The target is a CsbD-like domain-containing protein from Sandaracinus amylolyticus.

Target sequence: MTWDDIAARWRQLKGQVKTEFGKLDDDTFDAIGGDRERLVAALEEKYGYPKEHAVQRVDSWVSRLDLRSRPASATATT

Starting binder: SVKEMVRMLYAIGYPIVKKLAKEIKEYLEKKLGKEEGKILAKKIEDAMLLAMEKIIERIEERLERRERRRRGEPN

Structure prediction before any mutation:
Amino acid sequence: MTWDDIAARWRQLKGQVKTEFGKLDDDTFDAIGGDRERLVAALEEKYGYPKEHAVQRVDSWVSRLDLRSRPASATATT
Amino acid sequence: SVKEMVRMLYAIGYPIVKKLAKEIKEYLEKKLGKEEGKILAKKIEDAMLLAMEKIIERIEERLERRERRRRGEPN
């Protein structure tokens, strides 16, 4: 999955992002806007990670990402 | 500040973990063969990084509780 795909679906991914990176508040989530470098920077800031570790965490999350998964709250789609 | 302490702990700990993981990888590749050694070394590296995160998070939590008590702040 590419970062263009992630950016296009960023709002859909909010639940998964908040579950994976619980220290990211709503303002930070919105500011990231699906940009890989902004997500890395947010992890550095909110978690105190070195850049290389933040990159590892982001890449690990992307590797587990499955767009077929649905949010627990599906009522908004129907 | 607590966040500066956390950054310092990672700045010290992360290079140490990476160096040790590289040495373990080289050892395991020699002992188990390149493919099997690489797989096991990756699992060990991931476990070491997770352990480092857990230790630093625990220190962060203790420092944050200490700071809240000192200031009396609810948030």
């Amino acid at each position: 999955m590419t970062w263009d795909d992630i950016a296009a679906r960023w709002r859909q991914l909010k639940g998964q992002v908040k579950t994976e990176f619980g220290k990211l508040d709503d303002d930070t989530f919105d500011a990231i806007g699906g940009d890989r470098e902004r997500l890395v920077a947010a992890l550095e800031e909110k978690y105190g990670y070195p850049k290389e570790h933040a990159v590892q965490r982001v890449d690990s999350w992307v590797s587990r990402l499955d767009l077929r998964s649905r949010p627990a709250s599906a009522t908004a789609t129907t | 500040s607590v966040k500066e302490m956390v950054r310092m702990l990672y700045a010290i700990g992360y290079p140490i973990v990476k160096k040790l993981a590289k040495e373990i990888k080289e050892y395991l590749e020699k002992k188990l063969g390149k493919e099997e050694g690489k797989i096991l070394a990756k699992k060990i590296e991931d476990a070491m990084l997770l352990a480092m995160e857990k230790i630093i998070e625990r220190i962060e939590e203790r420092l944050e509780r200490r700071e809240r008590r000192r200031r009396g702040e609810p948030n």

All structures and binding changes described here were computed from modelled interfaces, not measured.

## Candidate 1: E53A

E53A was predicted to be highly detrimental to binding. In the parent, Glu53 on the binder's second helix packed against and hydrogen-bonded to target His53, and formed a salt bridge with target Arg57. Alanine can make neither polar interaction, which may explain why no reliable pose emerged.

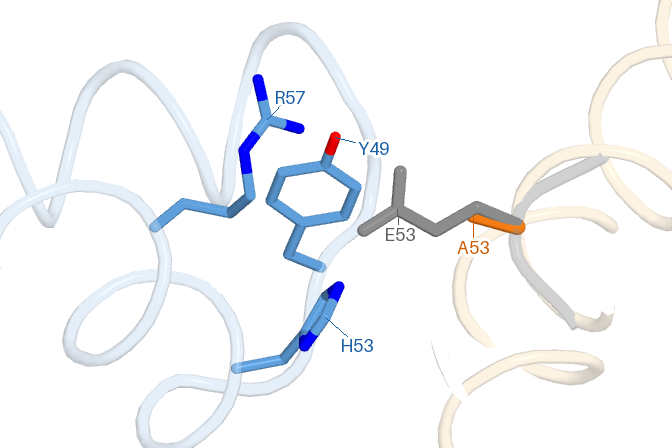
E53A laid onto the parent's pose near target Tyr49, His53 and Arg57, with the old side chain gray, the new one orange and target residues blue. Here and below, any dashes link polar atoms that lie close in one sampled model; the description keeps to bonds found in a majority of the models.

## Candidate 2: R7D

Following R7D, predicted binding fell sharply. Arg7, on the binder's first helix, had rested against target Gly48, and the mutant could not be placed with confidence. Aspartate is much shorter and oppositely charged, so lost reach or repulsion from nearby target glutamates could have been responsible.

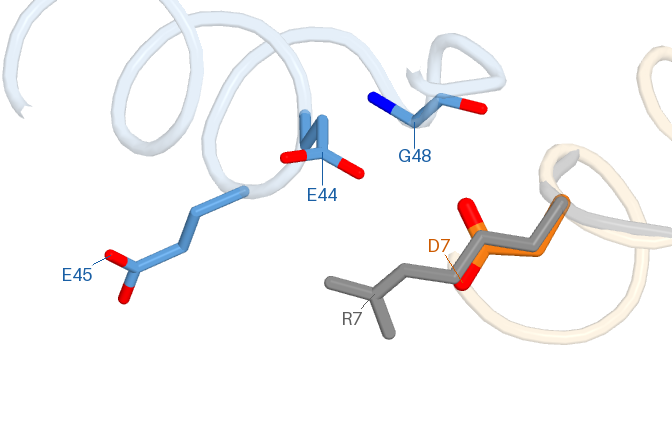
R7D laid onto the parent's pose, with target Glu44, Glu45 and Gly48.

## Candidate 3: E53L

Swapping in E53L gave a much weaker predicted binder, with no dependable pose. Leucine retains bulk for packing but cannot hydrogen-bond to target His53 or pair with Arg57. Filling the space was apparently not enough.

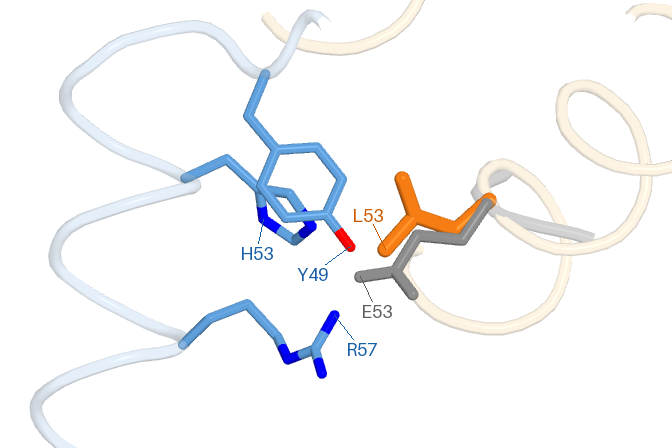
E53L laid onto the parent's pose, with target Tyr49, His53 and Arg57.

## Candidate 4: R7G

R7G seemed to hurt modelled binding badly. It removed the side chain that had covered target Gly48 and left the pose uncertain. Since glycine is uncharged, repulsion could not explain both losses at this position; the missing arginine was the likelier common cause, though glycine also destabilizes helices.

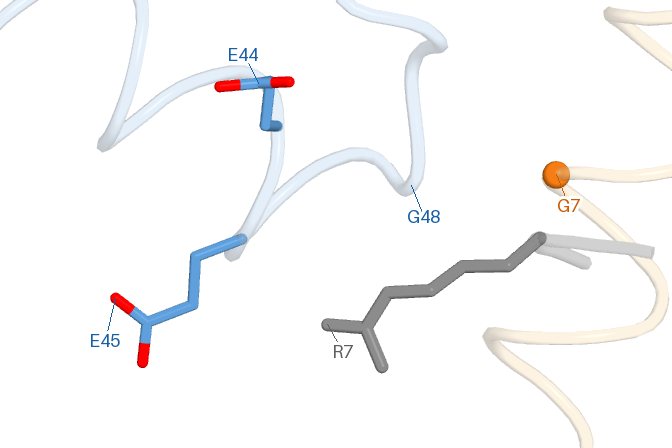
R7G with target Glu44, Glu45 and Gly48.

## Candidate 5: Y10M

For predicted binding, Y10M was a large setback. Tyr10 on the first helix had packed against Tyr49 and Pro50 in a target loop, whereas the mutant had no trustworthy placement. Aromatic rings fit well against proline, and flexible methionine probably could not replace that flat surface.

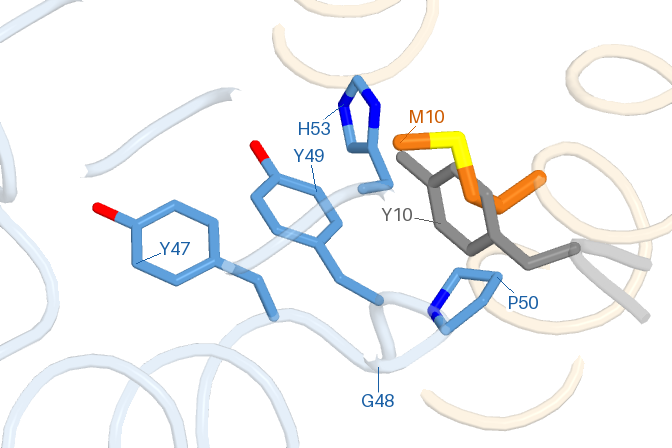
Y10M with target Tyr47, Gly48, Tyr49, Pro50 and His53.

## Candidate 6: K3M

After K3M, predicted binding was enhanced. Lys3, near the start of the first helix, had hydrogen-bonded to the backbone of target Lys46 but sat close to the like-charged target Lys23. Met3 packed against target Tyr47 instead. Relief of repulsion and the new packing plausibly outweighed the lost hydrogen bond, and this candidate became the parent.

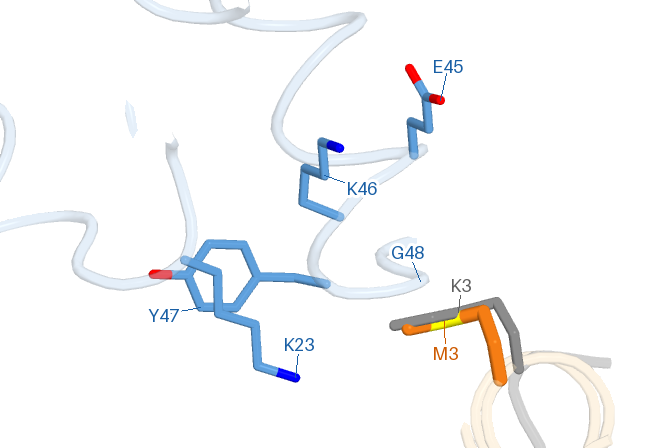
K3M with target Lys23, Glu45, Lys46, Tyr47 and Gly48.

## Candidate 7: Y10V and E53N

With Y10V and E53N swapped in, the binder was expected to be far weaker, and its pose was unresolved. Valine lacks the ring that had lain across target Gly48, Tyr49 and Pro50, while asparagine lacks the charge that had paired with target Arg57. Either change could have accounted for the loss.

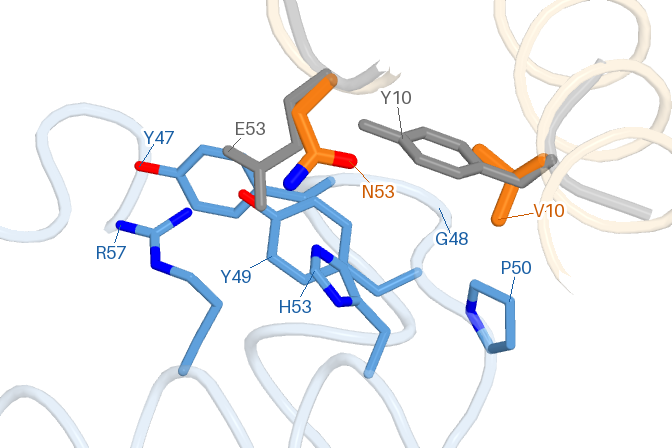
Y10V and E53N laid onto the parent's pose, with target Tyr47 through Pro50, His53 and Arg57.

## Candidate 8: Y10R and G72R

Together, Y10R and G72R appeared to damage computed binding severely, leaving no credible pose. Gly72, at the far end of the second helix, had made no lasting target contact. Suspicion therefore fell on replacing Tyr10's ring with a charged chain beside target Tyr49 and Pro50, although the effects were not separated.

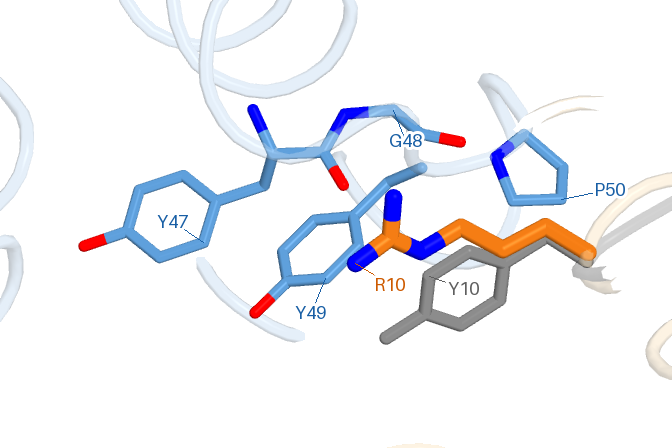
Y10R laid onto the parent's pose, with target Tyr47, Gly48, Tyr49 and Pro50.

## Candidate 9: E53Y and E60W

As far as modelled binding went, E53Y with E60W was strongly detrimental. Both glutamates on the second helix had formed salt bridges, Glu53 with target Arg57 and Glu60 with target Lys23. Bulky neutral rings cannot supply that charge pairing, perhaps explaining why no convincing arrangement was found.

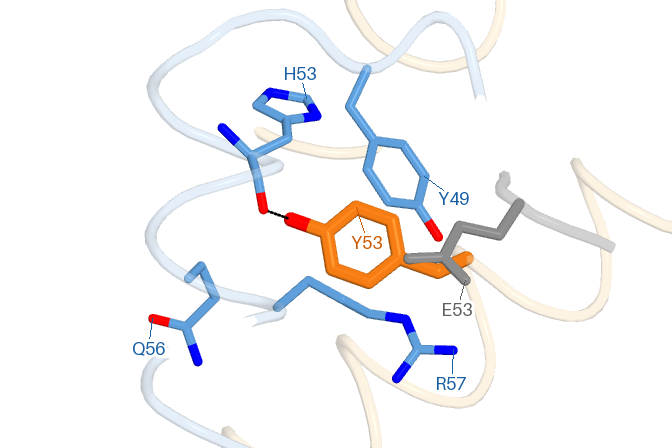
E53Y with target Tyr49, His53, Gln56 and Arg57.

## Candidate 10: Y14W and E45L

Following Y14W and E45L, predicted binding improved. On the first helix, Trp14 kept the tyrosine's packing against target Pro50, Glu52 and His53 and added a hydrogen bond to Glu52, for which its ring NH is a natural donor. On the second helix, Glu45 had made no stable contact, but Leu45 packed against target Gln56.

Elsewhere, binder Leu49 also met Gln56 and binder Glu53 gained packing on target Tyr49, while Met3 lost touch with target Tyr47. The benefit could not be assigned to either mutation alone, and both were carried into the new parent.

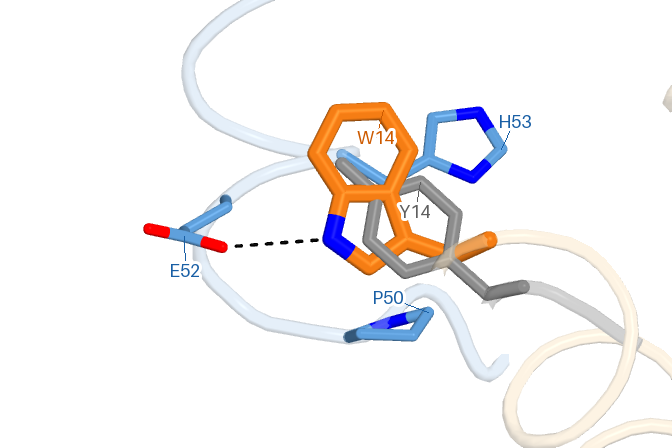
Y14W with target Pro50, Glu52 and His53.

## Candidate 11: E60D

Introducing E60D made for a much weaker binder in the prediction. Glu60 had formed a salt bridge with target Lys23, but Asp60 only grazed that residue. The charge was unchanged and the side chain just one carbon shorter, suggesting that reach mattered here.

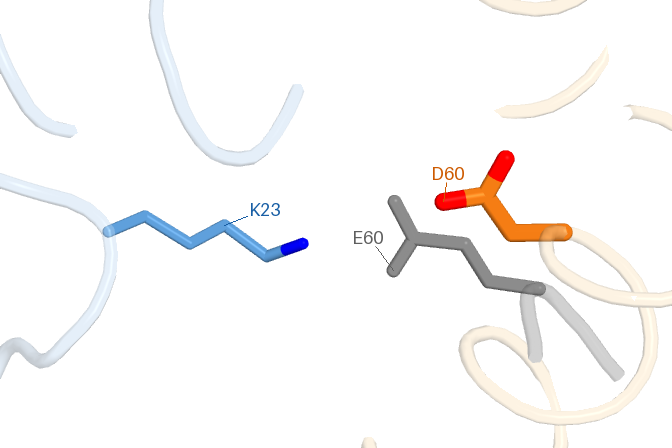
E60D with target Lys23.

## Candidate 12: E4P and L45E

E4P with L45E seemed to hurt predicted binding greatly. Binder position 4 had no persistent contact before or after, but proline can distort a helix. Restoring Glu45 removed packing on target Gln56. Binder Leu49 also left Gln56, binder Glu53 left target Tyr49, and binder Lys18 lost a salt bridge with target Glu52. The proline prevented a clean reading of the reversion.

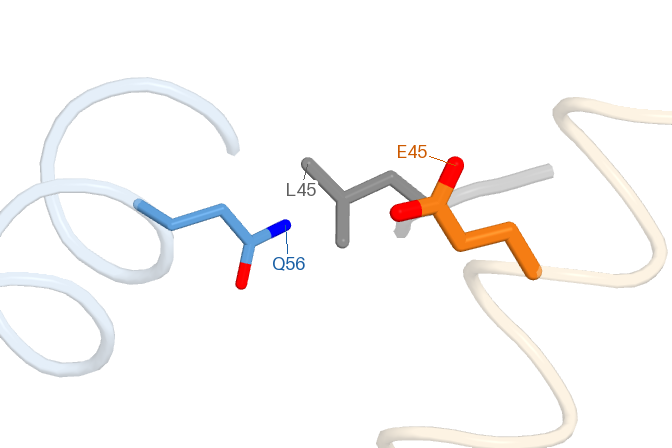
L45E with target Gln56.

## Candidate 13: E60F

In terms of computed binding, E60F was very detrimental. The salt bridge to target Lys23 disappeared, and Phe60 found no regular partner. Binder Tyr10 gained packing on target Gly48, while Leu45 lost target Gln56. Together with the aspartate result, this suggested that position 60 needed both negative charge and length.

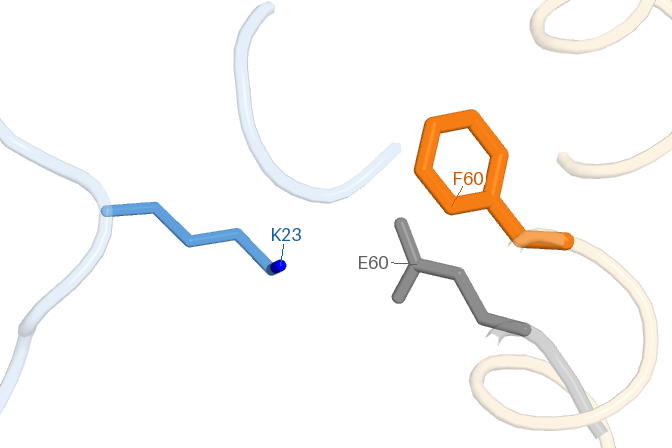
E60F with target Lys23.

## Candidate 14: L45I and L49H

After L45I and L49H, predicted binding was greatly reduced. Ile45 lost leucine's contact with target Gln56, whereas His49 still packed against target His53 and Gln56. Binder Met3 and Met52 gained contacts with target Tyr47 and His53, respectively, but binder Glu53 lost target Tyr49. Isoleucine's different branching or histidine's polarity may have spoiled the fit.

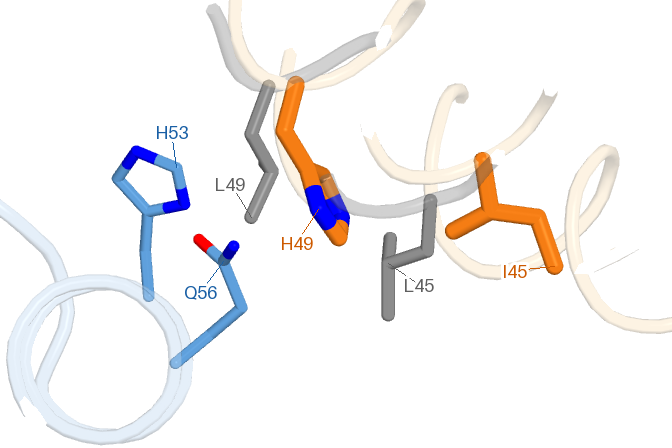
L49H and L45I with target His53 and Gln56.

## Candidate 15: R7Y and E53T

Swapping in R7Y and E53T left a far weaker predicted binder without a reliable pose. In this parent, Arg7 hydrogen-bonded to the backbone of target Glu44 and Glu45 as well as covering Gly48. Tyrosine lacks arginine's array of donors, and short, neutral threonine was unlikely to reproduce Glu53's interactions with target Tyr49, His53 and Arg57.

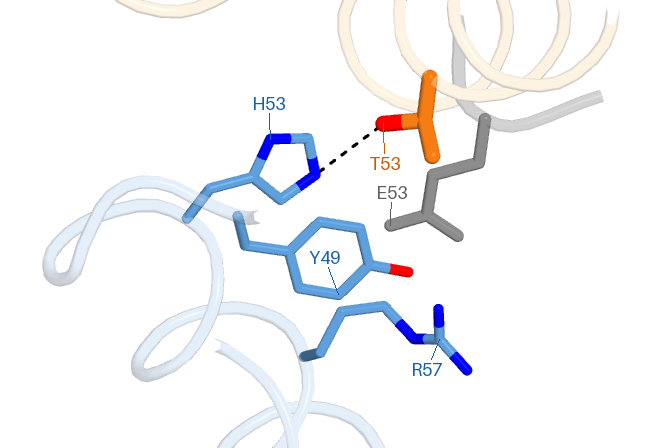
E53T with target Tyr49, His53 and Arg57.

## Candidate 16: R7Y and K42E

The pairing of R7Y and K42E appeared very harmful to modelled binding. Tyr7 still packed against target Gly48, but the backbone hydrogen bonds to target Glu44 and Glu45 were gone. On the second helix, Lys42 had only brushed target Gln56, and Glu42 made no sustained contact. The lost hydrogen bonds were the more obvious explanation, though the charge reversal may have contributed.

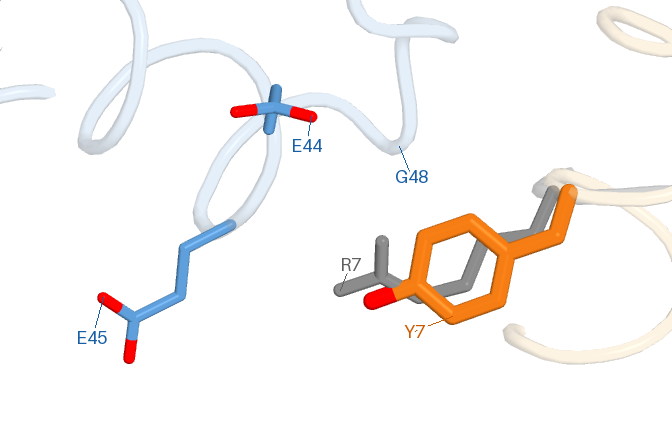
R7Y with target Glu44, Glu45 and Gly48.

## Candidate 17: L45Q

For expected binding, L45Q was strongly detrimental. Gln45 did not maintain leucine's packing against target Gln56, and binder Glu53 lost target Tyr49, although Met3 regained target Tyr47. This single mutation supported a role for Leu45 itself, perhaps because its nonpolar shape helped seat the second helix.

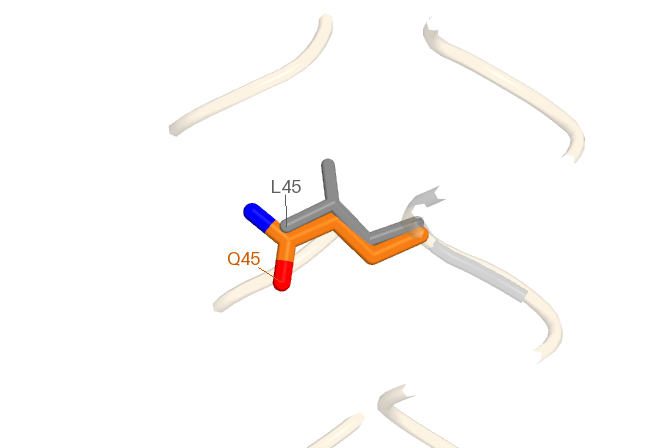
L45Q with the parent laid onto the new pose and no target residue near enough to draw.

## Candidate 18: W14Y and E73R

Following W14Y and E73R, predicted binding dropped steeply. Tyr14 still packed against target Glu52 and His53 but lost the Pro50 contact and the Glu52 hydrogen bond. Binder Leu45 and Glu53 also lost packing on target Gln56 and Tyr49, respectively. Binder position 73 stayed out of steady contact, so the smaller ring was the likelier cause, though it was not tested alone.

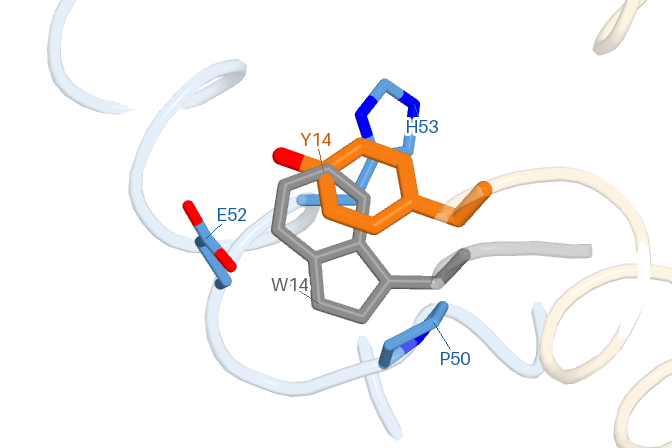
W14Y with target Pro50, Glu52 and His53.

## The resulting design

Candidate 10 was the best overall. It carried K3M, Y14W and E45L, had a confidently modelled interface, and was predicted to bind far better than the starting design.

Final binder: SVMEMVRMLYAIGWPIVKKLAKEIKEYLEKKLGKEEGKILAKKILDAMLLAMEKIIERIEERLERRERRRRGEPN

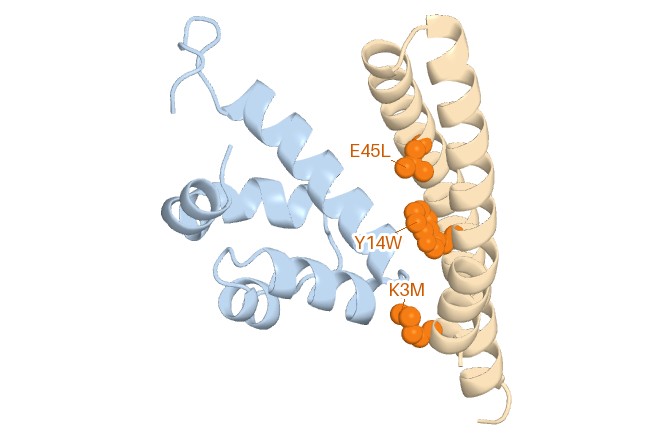
The whole final complex, with the target pale blue, the binder pale orange and side chains that differ from the start as orange spheres.

## What the predictions favored

On the binder's first helix, the predictions favored Arg7 for hydrogen bonding to the backbone of target Glu44 and Glu45, and aromatic Tyr10 and Trp14 around target Pro50 and His53. Trp14 and Lys18 both engaged target Glu52, though Lys18 was never varied. Methionine was preferred to lysine at position 3, possibly for its lack of charge, since its packing contact came and went.

On the second helix, they favored Glu53 facing target His53 and Arg57, and Glu60 reaching target Lys23. Between the polar contacts and the aromatic patch, shape also seemed important: Leu45 and Leu49 packed against target Gln56, to which the untested binder Asp46 hydrogen-bonded.

The changes to avoid, on these predictions, were replacing Arg7, removing the ring at position 10, neutralizing either salt-bridging glutamate, shortening Glu60, and making position 45 polar. Even a substitution that kept the charge could cost much of the predicted binding when it no longer reached its partner.